Single-residue variants of a nanobody designed against a Rhodobacterales toxin

The starting design was a 120-residue nanobody (VHH), modelled with all three of its CDR loops against a toxin from Rhodobacterales.

Toxin sequence: MADPRWVIRPAARADLAAIWRYGLETWGEAQADAYADSLFALFDLLADFPEMARERSEFTPPVRIHPSGAHLVIYRLEQGCPDILRILHARQDLTAYLSE

Starting nanobody sequence: QWQLVESGGGLVQAGGSLRLSCTASGFKFRIEDEGWYRQTAGNEREWVALIVITRRTTYADSVKGRFTISRDNAKNTVYLQMNSLKPEDTAVYYCTAEFYITADDKLRYWGQGTPVTVSS

Folding the sequences together gives this model.
Amino acid sequence: MADPRWVIRPAARADLAAIWRYGLETWGEAQADAYADSLFALFDLLADFPEMARERSEFTPPVRIHPSGAHLVIYRLEQGCPDILRILHARQDLTAYLSE
Amino acid sequence: QWQLVESGGGLVQAGGSLRLSCTASGFKFRIEDEGWYRQTAGNEREWVALIVITRRTTYADSVKGRFTISRDNAKNTVYLQMNSLKPEDTAVYYCTAEFYITADDKLRYWGQGTPVTVSS
């Protein structure tokens, strides 16, 4: 059984589902699907280049942040593997979602 | 409204093959975990196969090497390819999907099932 190239947290699973549903309601299925595919393509890219986004120590614990369309993909590395924590709209207050 | 619709069941001789399909509406298999369960009369549903969002697949020991789960994202369809079928594979096969509403809340949906009969 092969290890996954990336993993995704339940909160990010919920974020992704909400993003797809909003896109479906707003622009239709084709565009919602294309947007979700761009997020998965980014996850694959992060698996290839895990440190491409700088670690941001202003958050506790530190996270890495990479944009994708209107959203920010928030991740950490676990033994070199991307762990997708959240997928938040770029206008959201990241402090409210990421700090403790 | 969210629905899962299975198809492809039927009668087949032992040693034969069938491919089950499950098509979703109202959500995307690409972004969720999905799988197959089966049920014989008088028993609880038995897990058969799982495909997760990372595309990793796992199988019950009784079907490893004979069954393959796959997903066609363009068709929003999950398949179960069943080869080398045995009479003990006779069951109603159910497609299922699990989604996160929030980090702490999950929903699981079930199809209505598609019967498979394997004759000797």

All structures were computed, and the effects on binding are estimates drawn from them that have not been tested experimentally. Numbering is sequential along each chain and follows no antibody scheme.

In CDR1, Ile31 lay against toxin Leu16, Ala17, Trp20 and Phe40, and Arg30 also touched Phe40. Nanobody Lys28 formed salt bridges with toxin Glu29 and Asp33, while nanobody Glu32 and Asp33 both paired with toxin Arg13. In CDR2, Ile53 met toxin Ile8, Arg13 and Phe40, and nanobody Thr54 and Arg56 lay along the toxin's N-terminal loop. Tyr100 and Ala103 of CDR3 covered the helix beginning at toxin Pro10, and framework Trp2 touched toxin Arg21. Each design carried one swap relative to the best design up to that point, termed the reference.

K28R replaced the CDR1 lysine that rested on toxin Trp20 and Glu29 and paired with toxin Glu29 and Asp33. In the predictions, the variant seemed to bind more strongly than the reference. Arg28 kept these interactions and also packed against toxin Asp33, probably because its broad guanidinium group offered more surface with the same charge. This design became the reference.

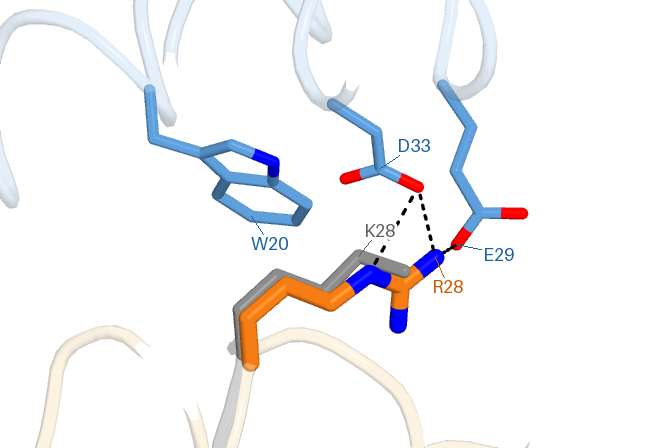
K28R beside toxin Trp20, Glu29 and Asp33, with the old side chain in gray, the new one in orange and toxin residues in blue. Throughout, dashed lines are the polar contacts of just the one model drawn; the text counts only contacts that most of the models share.

I31W put tryptophan in place of the CDR1 isoleucine that contacted toxin Leu16, Ala17, Trp20 and Phe40. As modelled, the variant looked like a far worse binder than the reference and was set aside. It could not be placed reliably on the toxin. The patch was hydrophobic, but the two fused rings of tryptophan may have been too large for it.

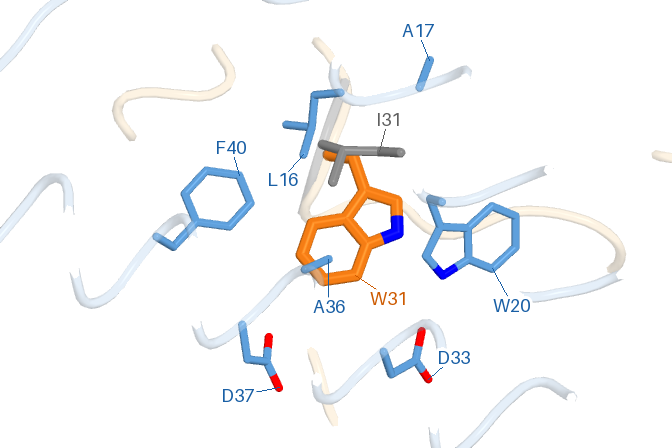
I31W among toxin Leu16, Ala17, Trp20, Asp33, Ala36, Asp37 and Phe40.

T54V altered the CDR2 threonine lying against toxin Pro4 and Trp6. The swap was a large predicted loss for binding and was not kept. No trustworthy arrangement of the complex emerged. Valine has nearly the shape of threonine, with a methyl in place of the hydroxyl, which suggested that polarity mattered here, perhaps for the conformation of CDR2.

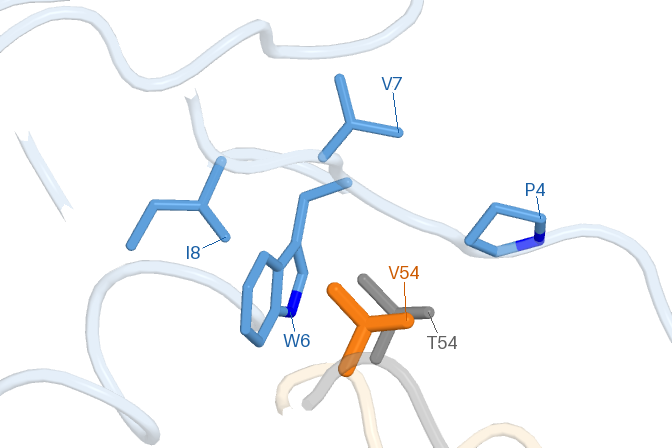
T54V beside toxin Pro4, Trp6, Val7 and Ile8.

R108Y changed a CDR3 arginine that had no consistent contact with the toxin. Against the reference, the design was expected to lose on binding, so Arg108 stayed. Tyr108 made no lasting contact either, and the interface offered no explanation for the difference.

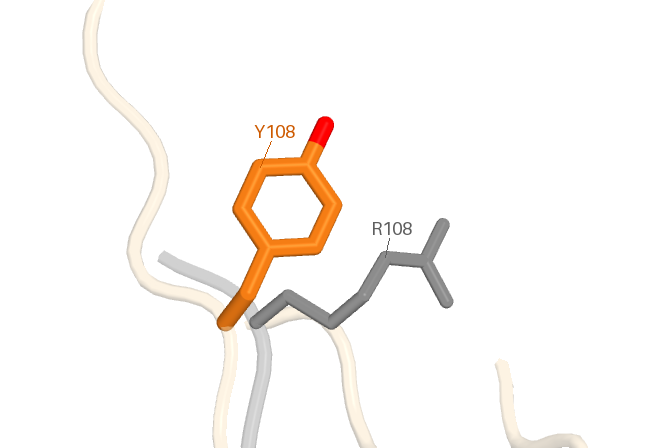
R108Y, with no toxin residue near enough to be shown.

F27P replaced a CDR1 phenylalanine that only grazed toxin Trp20. The variant was predicted to be strongly affinity-lowering and was dropped. Its position on the toxin was uncertain. Because the original contact was so light, the likelier cause was a change in the shape of CDR1, as proline both removes the aromatic ring and restricts the backbone.

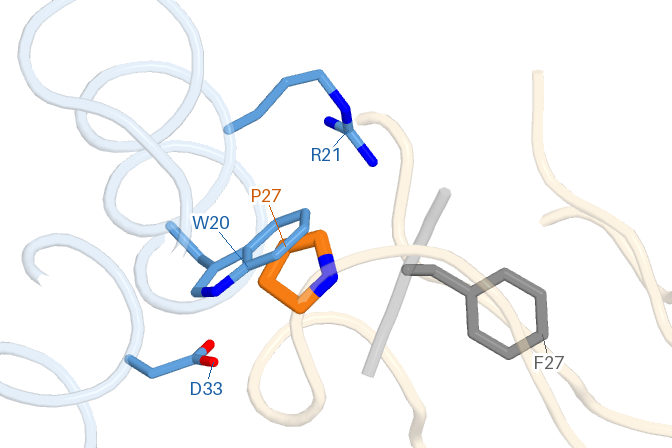
F27P laid onto the earlier design's pose, near toxin Trp20, Arg21 and Asp33.

A103V enlarged the CDR3 alanine that sat against toxin Pro10 and Ala11. The computed call was far worse binding, and the reference stood. The modelling settled on no dependable binding mode. There may have been too little room at the start of this toxin helix for a branched side chain.

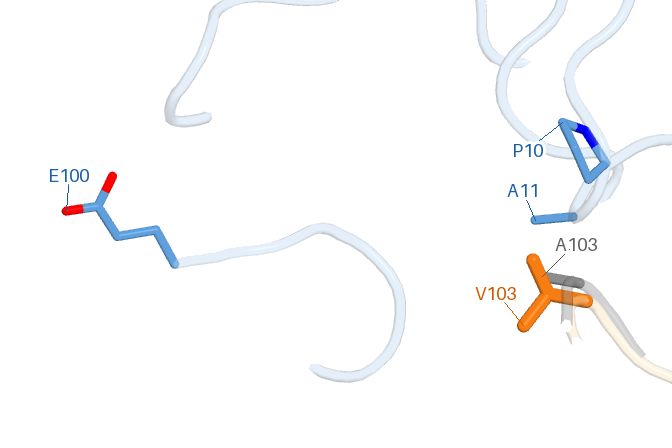
A103V near toxin Pro10, Ala11 and Glu100.

I31T exchanged the CDR1 isoleucine facing toxin Leu16, Ala17, Trp20 and Phe40 for threonine. The variant seemed, by computation, to bind much less strongly than the reference and was discarded. Its contacts could not be assigned with confidence. A smaller, polar side chain probably covered this hydrophobic surface poorly.

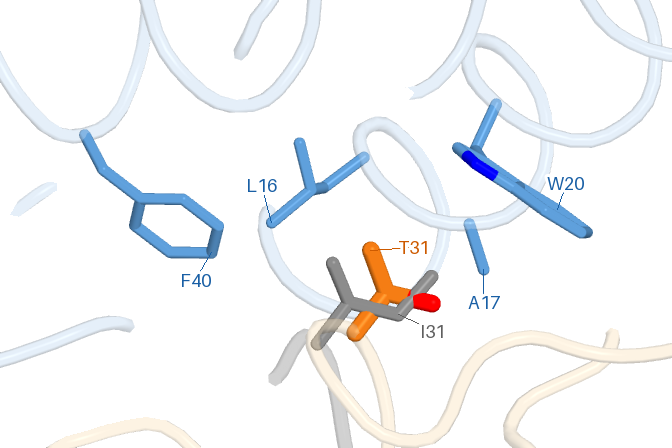
I31T facing toxin Leu16, Ala17, Trp20 and Phe40.

Y100F removed the hydroxyl from the CDR3 tyrosine lying over toxin Pro10, Arg13 and Ala14. The modelled variant looked like a worse binder than the reference, and tyrosine was retained. Phe100 touched the same toxin residues, so the contacts did not account for the decline.

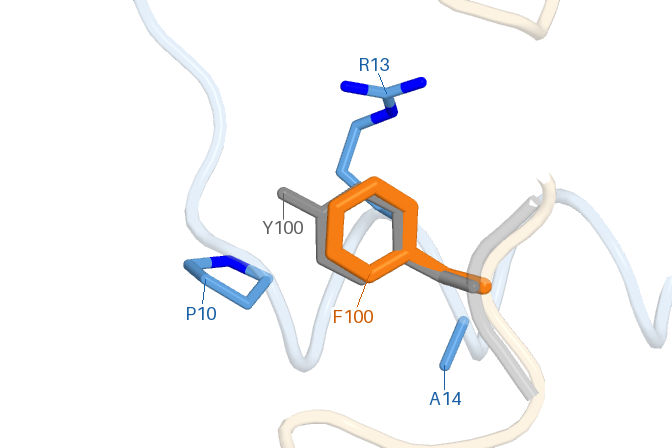
Y100F over toxin Pro10, Arg13 and Ala14.

T102F introduced an aromatic ring at a CDR3 threonine that just brushed toxin Ala14. This was a large computed loss for binding and was not carried forward. No well-defined complex was obtained. The ring may have crowded the toxin helix or displaced the loop carrying nanobody Tyr100 and Ala103.

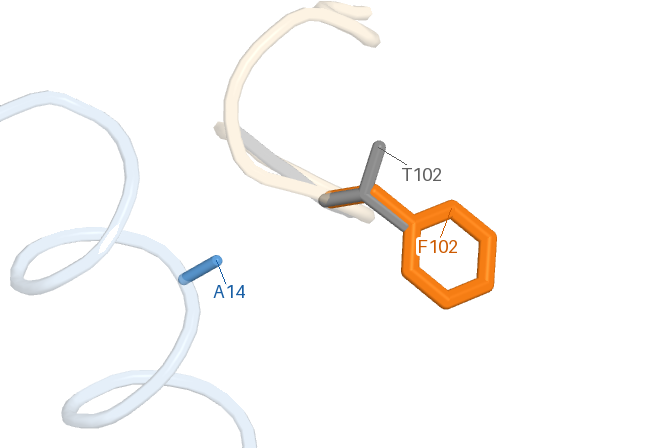
T102F next to toxin Ala14.

T57I changed a CDR2 threonine that made no persistent contact with the toxin. Against the reference, the design was predicted to win on binding by a wide margin. Ile57 did not engage the toxin consistently either. Elsewhere, nanobody Glu32 regained the salt bridge to toxin Arg13 seen in the starting design, and nanobody Ala103 lost contact with toxin Pro10. These shifts did not clearly explain so large an effect, although isoleucine might have steadied CDR2. The design, carrying K28R and T57I, became the reference.

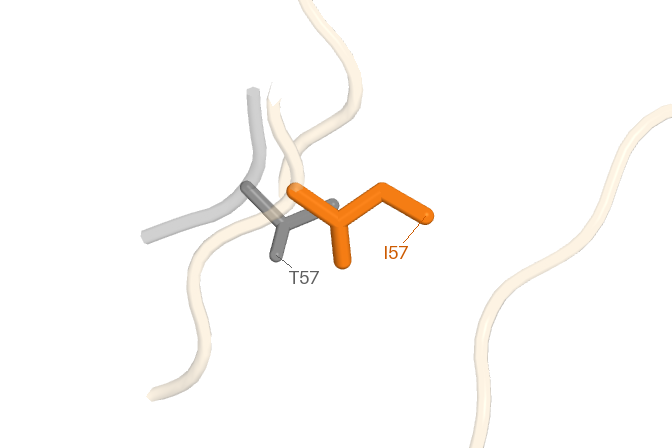
T57I, with no toxin residue close enough to appear.

I53L substituted leucine for the CDR2 isoleucine nestled against toxin Ile8, Arg13 and Phe40. The variant was classed as strongly affinity-lowering in the predictions and was not adopted. Leu53 kept those neighbours and added toxin Trp6, while nanobody Arg30 reached toxin Trp20 and nanobody Ala103 returned to toxin Pro10. However, nanobody Ile31 left toxin Phe40, and the salt bridges from nanobody Arg28 to toxin Asp33 and from nanobody Glu32 to toxin Arg13 were lost. Moving the side chain's branch point apparently shifted the fit of CDR1.

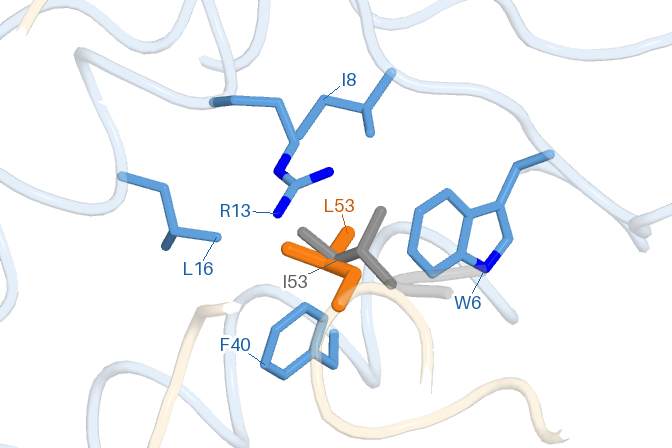
I53L among toxin Trp6, Ile8, Arg13, Leu16 and Phe40.

I53N placed asparagine at the same CDR2 position, where isoleucine met toxin Ile8, Arg13 and Phe40. The call was for far worse predicted binding, leaving the reference unchanged. The nanobody's placement was too doubtful to interpret. A polar amide was presumably costly to bury beside toxin Ile8 and Phe40.

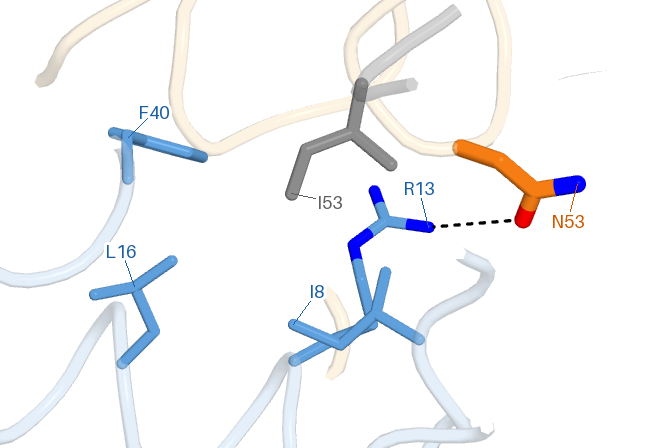
I53N beside toxin Ile8, Arg13, Leu16 and Phe40.

I31F put phenylalanine in place of the CDR1 isoleucine that contacted toxin Leu16, Ala17, Trp20 and Phe40. In the model, the variant seemed to bind more strongly than the reference. Phe31 retained toxin Trp20 and Phe40 but traded Leu16 and Ala17 for toxin Asp33, Ala36 and Asp37. Nanobody Glu98 gained a backbone hydrogen bond with toxin Arg13, and nanobody Arg28 stopped packing against toxin Glu29 while keeping that salt bridge. A single flat ring probably fitted between the two helices where the larger tryptophan had not, although tryptophan was tried before T57I was present. This design became the reference.

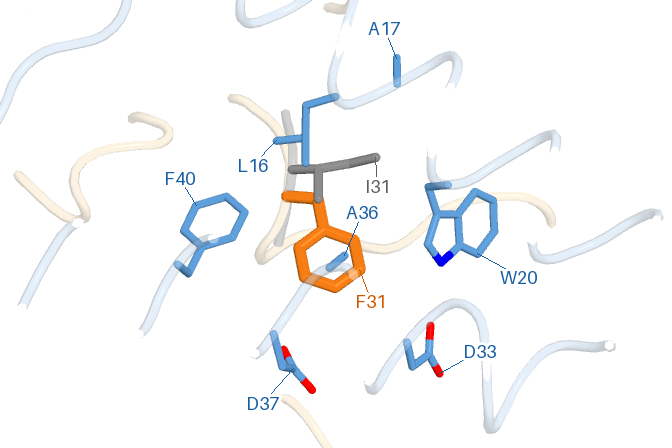
I31F among toxin Leu16, Ala17, Trp20, Asp33, Ala36, Asp37 and Phe40.

E32K reversed the charge of the CDR1 glutamate paired with toxin Arg13. The swap was a large loss for predicted binding and was rejected. Lys32 scarcely reached Arg13. The hydrogen bond from nanobody Glu98 disappeared, as did the salt bridge from nanobody Arg28 to toxin Asp33. Nanobody Phe27, Arg28 and Phe29 gained contacts with toxin Trp20, Glu29 and Ala17, respectively, but these probably could not offset turning an attraction into a repulsion.

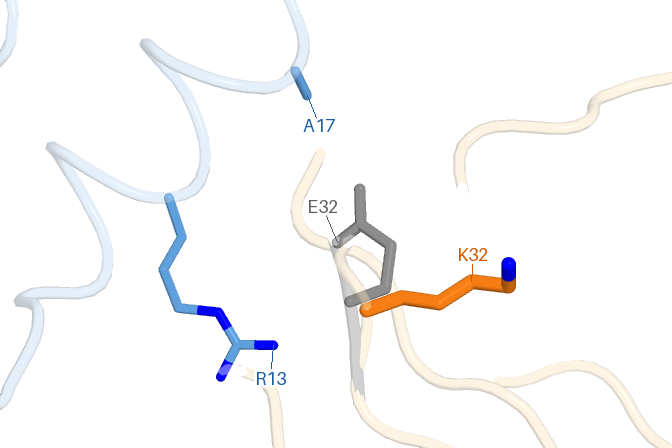
E32K near toxin Arg13 and Ala17.

T58K replaced a CDR2 threonine in glancing contact with toxin Met1. The swap was computed to be roughly binding-neutral, and the reference was kept. Lys58 found no regular partner on the toxin, consistent with a peripheral position that contributed little.

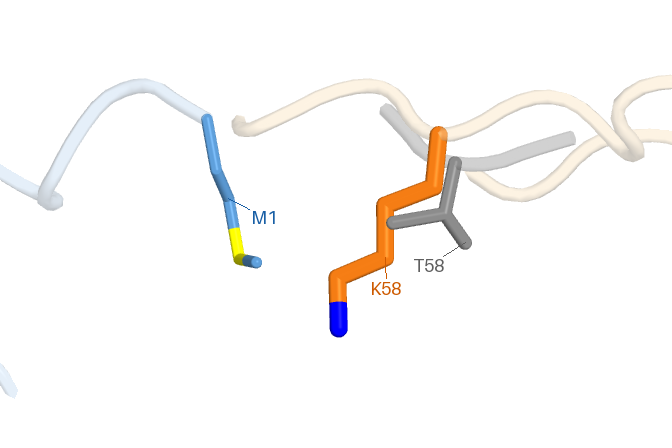
T58K near toxin Met1.

A103S added a hydroxyl to the CDR3 alanine, which in this reference rested on toxin Ala11. Against the reference, the design was expected to tie on binding, and alanine remained. Ser103 touched both toxin Pro10 and Ala11. Taken with the valine result, this suggested that small size mattered more here than polarity.

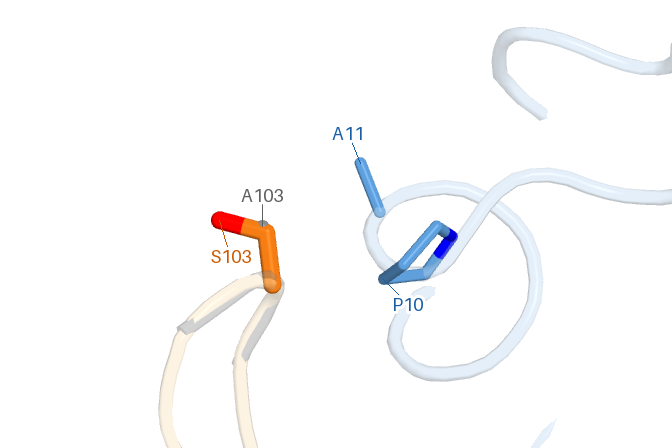
A103S beside toxin Pro10 and Ala11.

Y100F was made again, now alongside T57I and I31F, with the CDR3 tyrosine still lying over toxin Pro10, Arg13 and Ala14. The variant was predicted to be affinity-preserving and did not replace the reference. Phe100 again kept the same contacts. The ring probably supplied most of the interaction, with any benefit of the hydroxyl depending on the rest of the design.

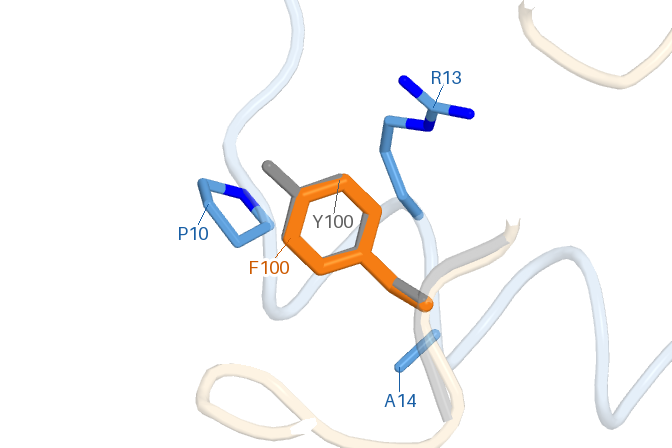
Y100F against toxin Pro10, Arg13 and Ala14.

The best design overall combined K28R, I31F and T57I. It was predicted to bind far better than the starting design, and its interface was modelled with confidence.

Final nanobody sequence: QWQLVESGGGLVQAGGSLRLSCTASGFRFRFEDEGWYRQTAGNEREWVALIVITRRITYADSVKGRFTISRDNAKNTVYLQMNSLKPEDTAVYYCTAEFYITADDKLRYWGQGTPVTVSS

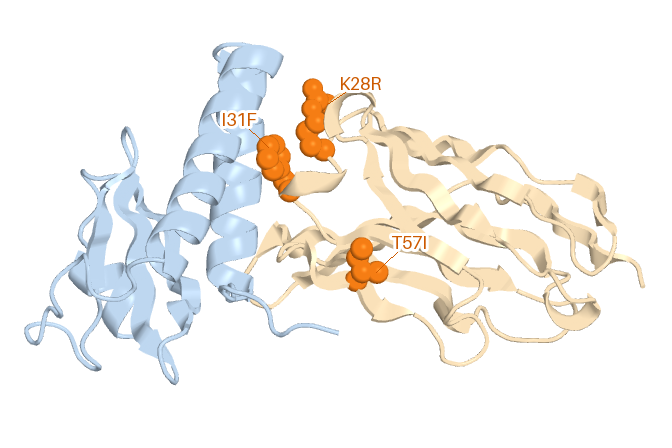
The whole final complex, with the toxin in pale blue, the nanobody in pale orange and the side chains that differ from the start as orange spheres.

Taken together, the predictions favored closely fitted hydrophobic residues surrounded by complementary charges. At the centre, they preferred phenylalanine at nanobody position 31, against toxin Trp20 and Phe40, and isoleucine at position 53, against toxin Ile8, Arg13 and Phe40. Around these, they favored arginine at nanobody position 28 for toxin Glu29 and Asp33, and an acidic residue at position 32 for toxin Arg13, which nanobody Asp33 and Glu98 also engaged. In the final model, nanobody Arg30 and Arg55 paired with toxin Asp37 and Asp44, respectively, although Arg55 also lay near the like charge of toxin Arg5 and neither position was varied.

Toward the edges of the nanobody's binding surface, the predictions favored threonine at position 54, an aromatic ring at 100 (tyrosine being the safer choice) and a small residue at 103. They also preferred Ile57 and Arg108, although neither held a steady contact with the toxin. They argued against tryptophan or threonine at 31, leucine or asparagine at 53, a positive charge at 32, valine at 54, proline at 27, and added hydrophobic bulk at 102 or 103.